User: How can a nanobody grip a surface that mixes greasy side chains with charged ones? The target is a cyclase from the PVC group of bacteria, possibly just one domain of it.

Target: MPHLLVHHKVKDFPTWKAGYDDHKHARDAAGLKELHLLQGAEDPNDVVLLFAAEDLGKMREFLGSDDLKDTMARLGVVPPPLLVELA

Starting nanobody: QVQLQESGGGLVQAGGSLKLSCTASGLKFSGYNIGWFRQIARKKREFVASISWFDDSTNYLDSVKGRFIISRDDAKNTLYLQMNSLKPEDTAVYYCAAQPPWLPEFSPESADYWGQGTQVTVSS

In silico complex, binder last:
Amino acid sequence: MPHLLVHHKVKDFPTWKAGYDDHKHARDAAGLKELHLLQGAEDPNDVVLLFAAEDLGKMREFLGSDDLKDTMARLGVVPPPLLVELA
Amino acid sequence: QVQLQESGGGLVQAGGSLKLSCTASGLKFSGYNIGWFRQIARKKREFVASISWFDDSTNYLDSVKGRFIISRDDAKNTLYLQMNSLKPEDTAVYYCAAQPPWLPEFSPESADYWGQGTQVTVSS
């Protein structure tokens, strides 16, 4: 089953987390299931996510979508986000 | 099927201008790292300019900064390169390229999608 690793810093974790939770419907439509959401031990604004990806095509469409790009920018993701497709 | 198609190349006098276009089908440029590379005969492809997928930030080869302007039109799914103050050393085949953000660094060795190229010739 494919997986997606996401690593990025955010300007303010509570603000980002609220918007991340509000965006769950988009991840569900893309077949992404959150397995882990972790914060840096020394920097709570350093965020690591691991998802199971049920549909590689839907995941890739979502990752290339304007919705995701605009949401990350709006929620204060510090560029660049790291997105890694895993087997 | 993804296709990238360049146009706008040609012959121009030194100091002149050209505008290159690259239209995509099968992908939306707004979700990709996109840019222009060029190849002078018998040399490796050289990075010219790019737009980052995430924040639309632009990067330029030092020798073209201030002369070349990369832009895009999302409604037409088209990437542009406005080339001003052209010099004979800008003579090359120019390639449009795109890479998904989940793949390695955007480079000539790793870019996933390429156009066929358009010739730009700058005469002295």

Reply: It has to shield the nonpolar parts from water without burying unpaired charges. Every structure, gain, loss and tie discussed here is a computational estimate, with nothing measured. Numbering is sequential along each chain, with no antibody scheme.

At the start, the binder's CDR2 puts Trp53 and Phe54 around target Lys69 and Pro81. In CDR3, Trp102 spans target Arg60, Leu63, Leu83 and Glu85. Each candidate mutates the binder and is compared with the reference, the best design so far.

User: If Y32F were adopted, would it be worth keeping for binding?

Reply: Not especially; predicted binding barely changes. Neither ring at this CDR1 position makes steady contact with the target, and the starting design remains the reference.

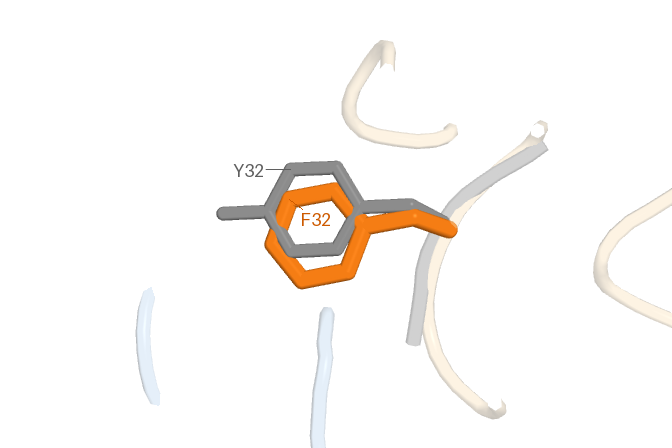
Y32F has no target residue near enough to draw; close-ups show old side chains in gray, new ones in orange and the target in blue. The close-ups each come from a single predicted structure, whose polar contacts are dashed; the text counts only contacts that most of the models share.

User: After W53Y and W102L, does binding go down?

Reply: Yes, it is predicted to go down. Trp53 rests on target Lys69, Pro81 and Leu83, and Trp102 adds a hydrogen bond to target Glu85 to its packing. Shrinking both leaves no reliable pose, and the blame cannot be divided.

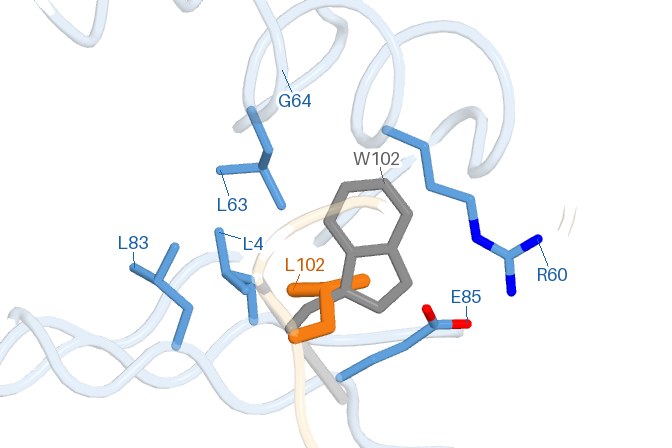
W102L near target Arg60, Leu63, Leu83 and Glu85.

User: Is binding better after P101I, or not?

Reply: Better, the predictions say. In CDR3, Pro101 touches only target Leu83, while isoleucine also reaches Leu63 in the helix. That extra nonpolar contact seems to outweigh the loss of binder Ser30's hydrogen bonds to target Asp66 and Lys69. This becomes the reference.

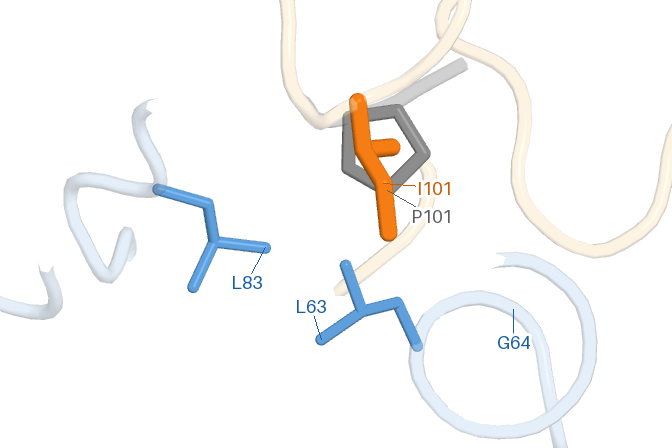
P101I beside target Leu63, Gly64 and Leu83.

User: Would F54E be worth keeping?

Reply: No, predicted binding declines sharply. Phe54 lies against target Lys69, Met72, Pro81 and Leu83, and with glutamate no dependable pose emerges. Despite the nearby lysine, this spot is probably too greasy for a carboxylate.

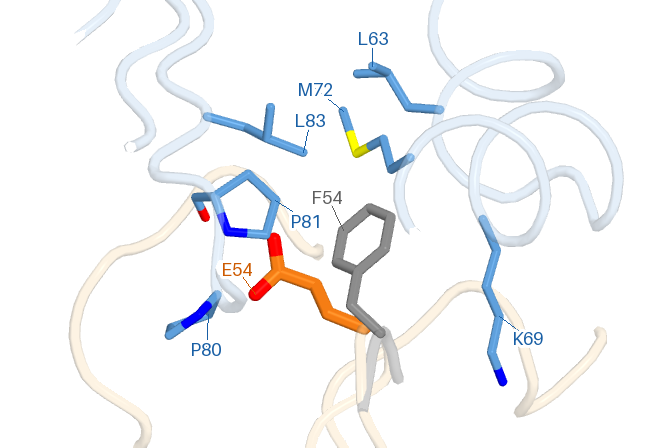
F54E, overlaid on the earlier pose, among target Lys69, Met72, Pro81 and Leu83.

User: Does binding drop with L103Y?

Reply: No, it is expected to stay level. Leucine and tyrosine both just graze target Leu83 from CDR3, so the reference stands.

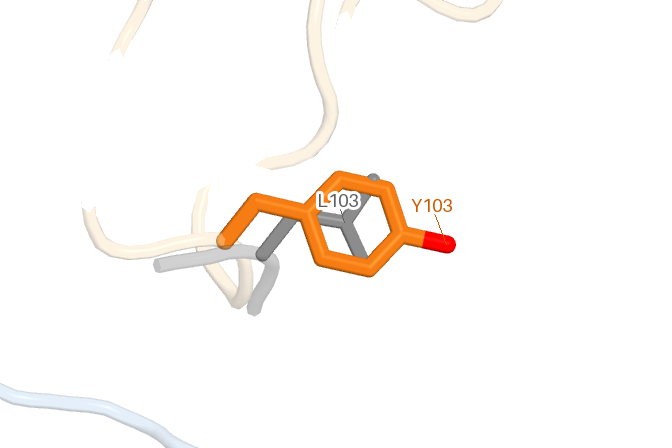
L103Y, with no target residue close enough to be shown.

User: Is binding better after G31L?

Reply: It is predicted to be much worse. Gly31 in CDR1 brushes target Gly64, and leucine leaves the docking uncertain. A side chain may crowd the helix, or the loop may need glycine's backbone freedom.

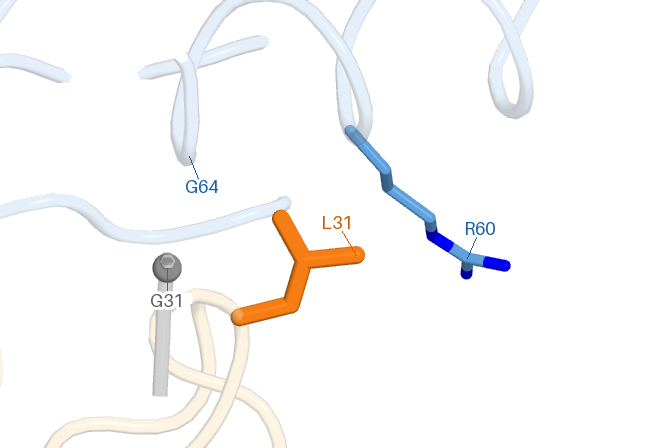
G31L near target Arg60 and Gly64.

User: Would W102K be worth adopting?

Reply: No, computed binding falls steeply. Trp102 covers target Arg60, Leu63 and Glu85, hydrogen-bonding to the last. Lysine could in principle pair with Glu85, yet it yields no trustworthy pose, perhaps because it lacks the broad ring and brings positive charge near Arg60.

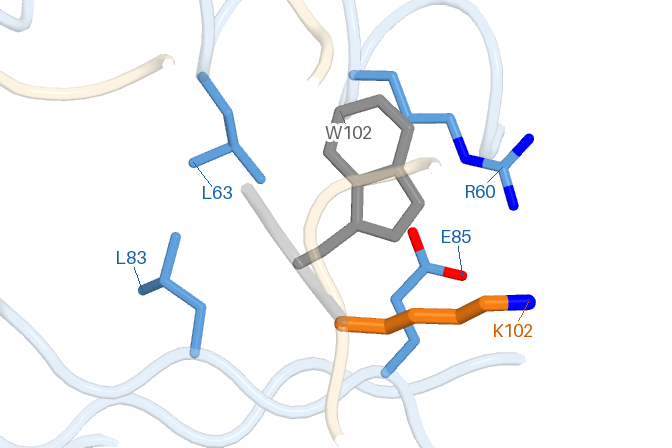
W102K with target Arg60, Leu63, Leu83 and Glu85.

User: Does F54Y lower binding?

Reply: Yes, greatly, according to the prediction. One added hydroxyl on the ring that contacts target Met72, Pro81 and Leu83 leaves no convincing pose. The niche likely has no room or partner for a polar tip.

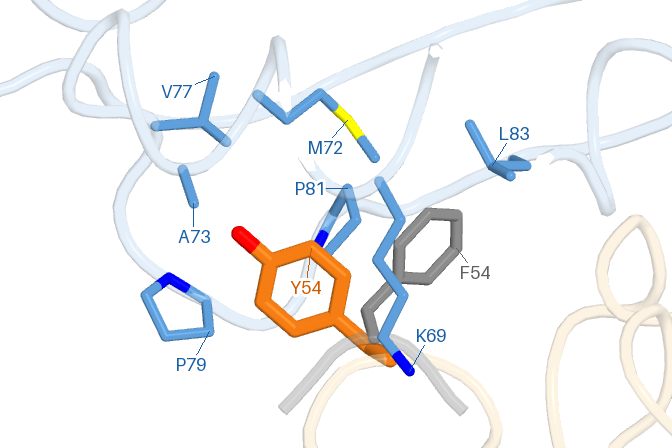
F54Y among target Lys69, Met72, Val77, Pro81 and Leu83.

User: Is W53L better for binding, or not?

Reply: Far worse, as modelled. Trp53 now lies on target Gly64 and Lys69, with a backbone hydrogen bond to the lysine. Leucine gives no settled pose, suggesting that this stretch of helix suits a wide, flat ring.

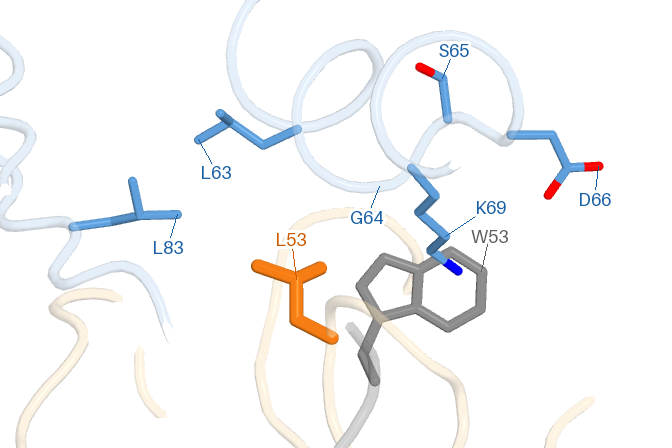
W53L beside target Leu63, Gly64, Asp66 and Lys69.

User: If D55Q were adopted, would it be worth keeping?

Reply: Yes, predicted binding improves, making this the reference. Both residues at this CDR2 position touch target Pro79, but the pose shifts: binder Trp53 trades target Gly64 for Leu83, and Phe54 trades Leu83 for Ala73. Removing a charge beside a nonpolar loop plausibly helps.

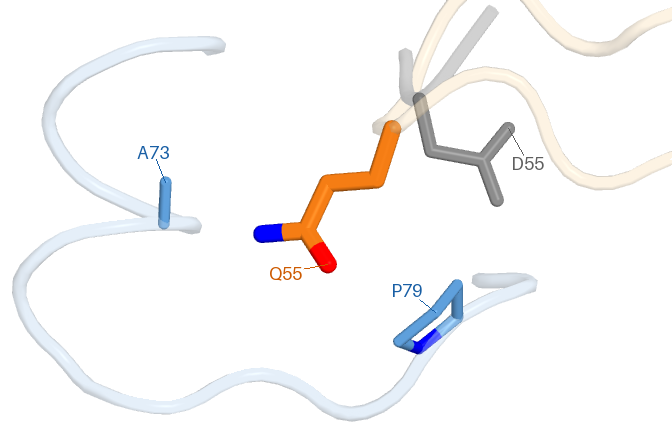
D55Q next to target Ala73 and Pro79.

User: Does binding go down after I101P?

Reply: Yes, the computed binding goes down. Proline keeps target Leu83 but loses Leu63, and binder Trp102 loses its backbone hydrogen bond to target Glu85. This supports the idea that isoleucine's reach matters.

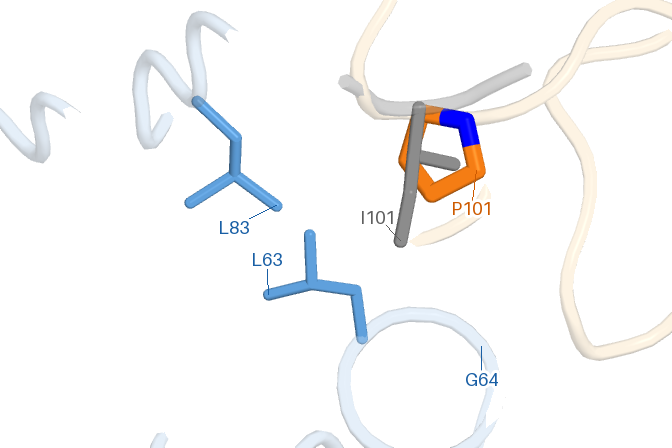
I101P near target Leu63, Gly64 and Leu83.

User: Is binding better after Q55Y?

Reply: Better, yes, in the prediction. Glutamine touches only target Pro79. Tyrosine adds packing on Ala73 and hydrogen bonds to the backbone of Met72 and Val77, apparently filling the corner between helix and loop. It joins the reference.

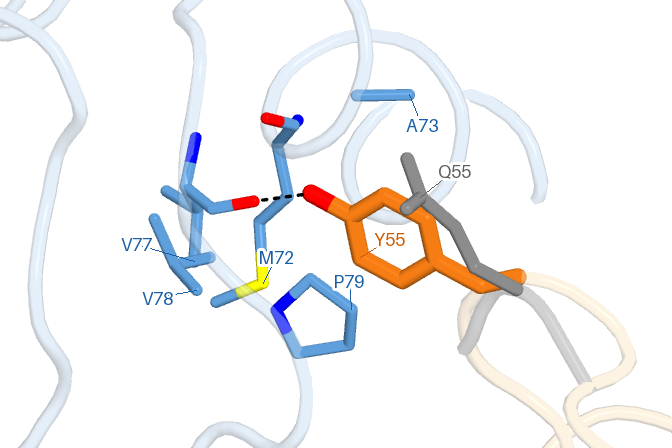
Q55Y with target Met72, Ala73, Val77 and Pro79.

User: Would F54I with L103G be worth keeping?

Reply: No, expected binding declines heavily. Phe54 contacts target Leu68, Lys69, Met72, Pro81 and Leu83, while isoleucine retains only Pro81. Position 103 skims target Leu83 either way. The lost ring is the likelier cause, though glycine could also loosen CDR3.

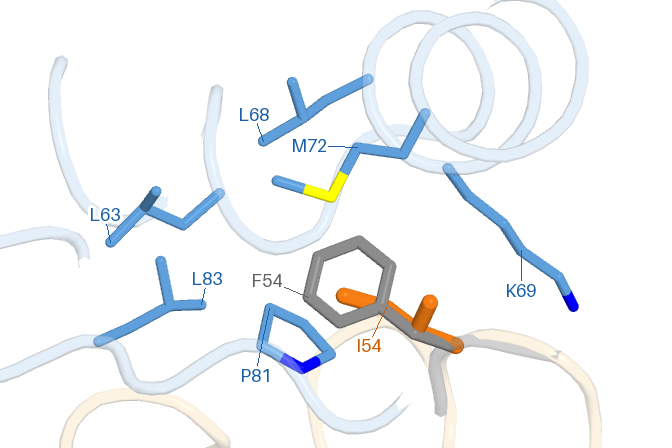
F54I among target Leu68, Lys69, Met72, Pro81 and Leu83.

User: Does binding fall after G31N?

Reply: Yes, a large fall is predicted. Asparagine turns a faint touch on target Gly64 into packing and a hydrogen bond to its backbone. But the pose moves, taking binder Trp53 off target Gly64 and Phe54 off Leu68 and Leu83. The new bond seems a poor trade for that packing.

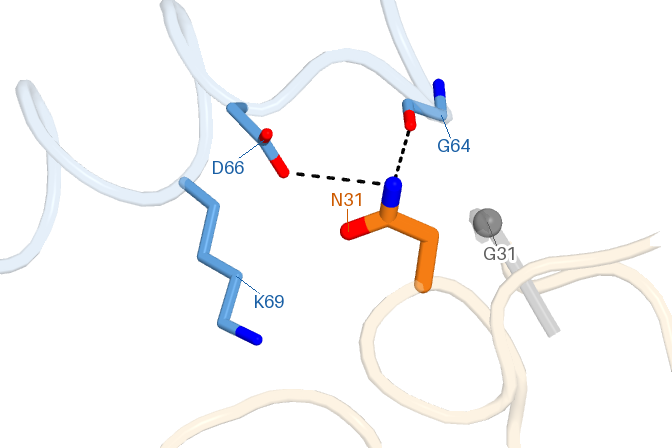
G31N beside target Gly64, Asp66 and Lys69.

User: On the current reference, is binding better after W102K?

Reply: Again it is predicted to be far worse. Tryptophan lies across target Arg60, Leu63 and Glu85, and lysine produces no credible pose. The gains in CDR2 do not appear to make this ring dispensable.

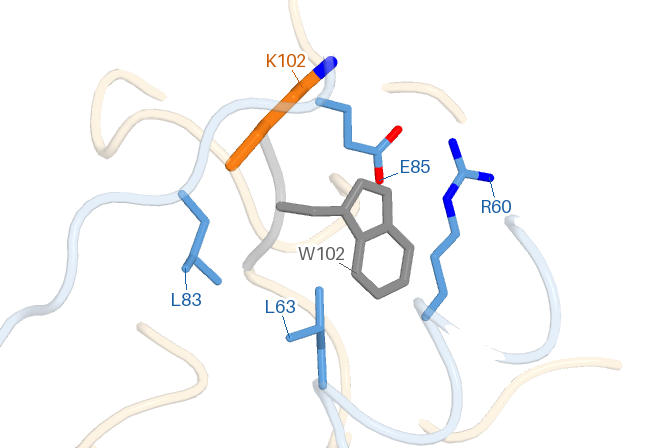
W102K near target Arg60, Leu63, Leu83 and Glu85.

User: Would Y32F with Y55F be worth adopting?

Reply: Yes, modelled binding improves, and both enter the reference. Phe55 gives up tyrosine's hydrogen bonds but packs against target Met72, Ala73, Val77, Pro79 and Pro81. Binder Trp53 also gains a hydrogen bond to the backbone of target Leu63. Phe32 still has no steady contact, and Y32F alone is neutral in the starting design, so Y55F probably drives the gain.

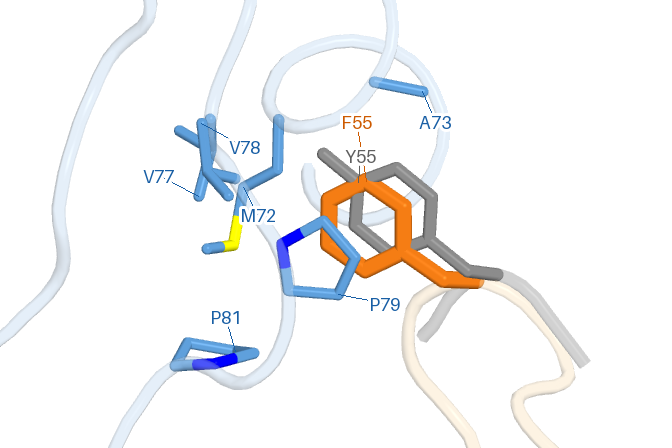
Y55F with target Met72, Ala73, Val77, Pro79 and Pro81.

User: After S30D and G31K, does binding go down?

Reply: Yes, a long way in the prediction. Both original residues only brush target Gly64. Asp30 grazes target Lys69, while Lys31 forms a salt bridge with target Asp66 and a hydrogen bond to Gly64's backbone. Yet the pose shifts, and binder Trp53 loses target Leu63 and Gly64. The mutations are not separated, but the result fits the other Gly31 replacements.

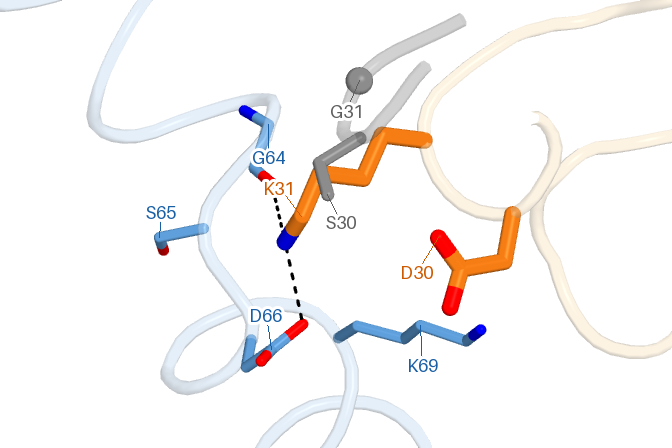
S30D and G31K near target Gly64, Asp66 and Lys69.

User: Is binding better after F55D, or not?

Reply: Much worse, by the computation. Of the ring's contacts from target Met72 to Pro81, aspartate keeps only Pro79. This corner appears to prefer nonpolar bulk to charge.

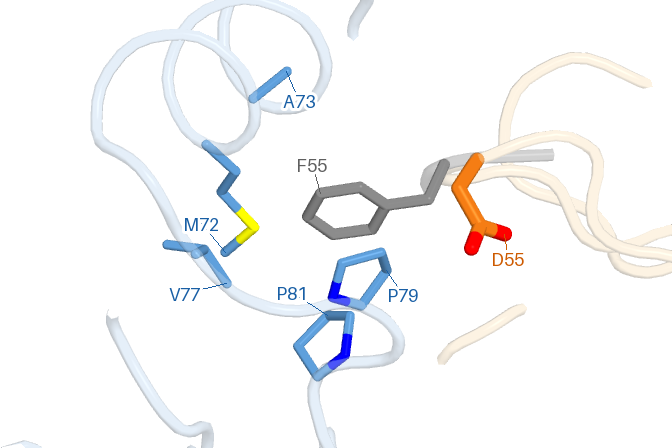
F55D among target Met72, Ala73, Val77, Pro79 and Pro81.

User: Which design is best overall?

Reply: The one carrying Y32F, D55F and P101I. It has a confidently modelled interface and is predicted to bind far better than the start.

Its sequence: QVQLQESGGGLVQAGGSLKLSCTASGLKFSGFNIGWFRQIARKKREFVASISWFFDSTNYLDSVKGRFIISRDDAKNTLYLQMNSLKPEDTAVYYCAAQPIWLPEFSPESADYWGQGTQVTVSS

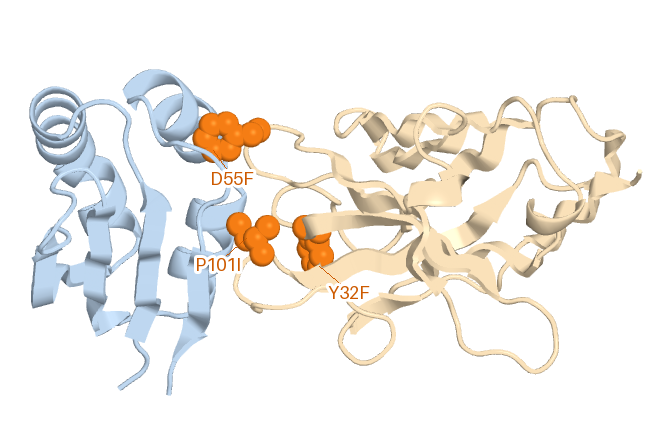
The final complex, with the target pale blue, the binder pale orange and side chains that differ from the start as orange spheres.

User: What does this target want from a binder?

Reply: The predictions favor three aromatic rings in a row in CDR2: Trp53 against target Gly64 and Lys69, Phe54 in the niche lined by Leu68, Met72, Pro81 and Leu83, and Phe55 between Met72 and the Val77 to Pro81 loop. Binder Asp56 forms a salt bridge with target Lys69, though no mutation tests it. In CDR3, they favor Ile101 reaching target Leu63 and Trp102 spanning Arg60, Leu63 and Glu85.

Binder positions 32 and 103 tolerate the aromatic swaps tried. The predictions argue against replacing Gly31, shrinking Trp53, adding a hydroxyl at 54, or putting charge in place of the rings at 54, 55 and 102. They also disfavor new polar contacts that come at the cost of aromatic packing.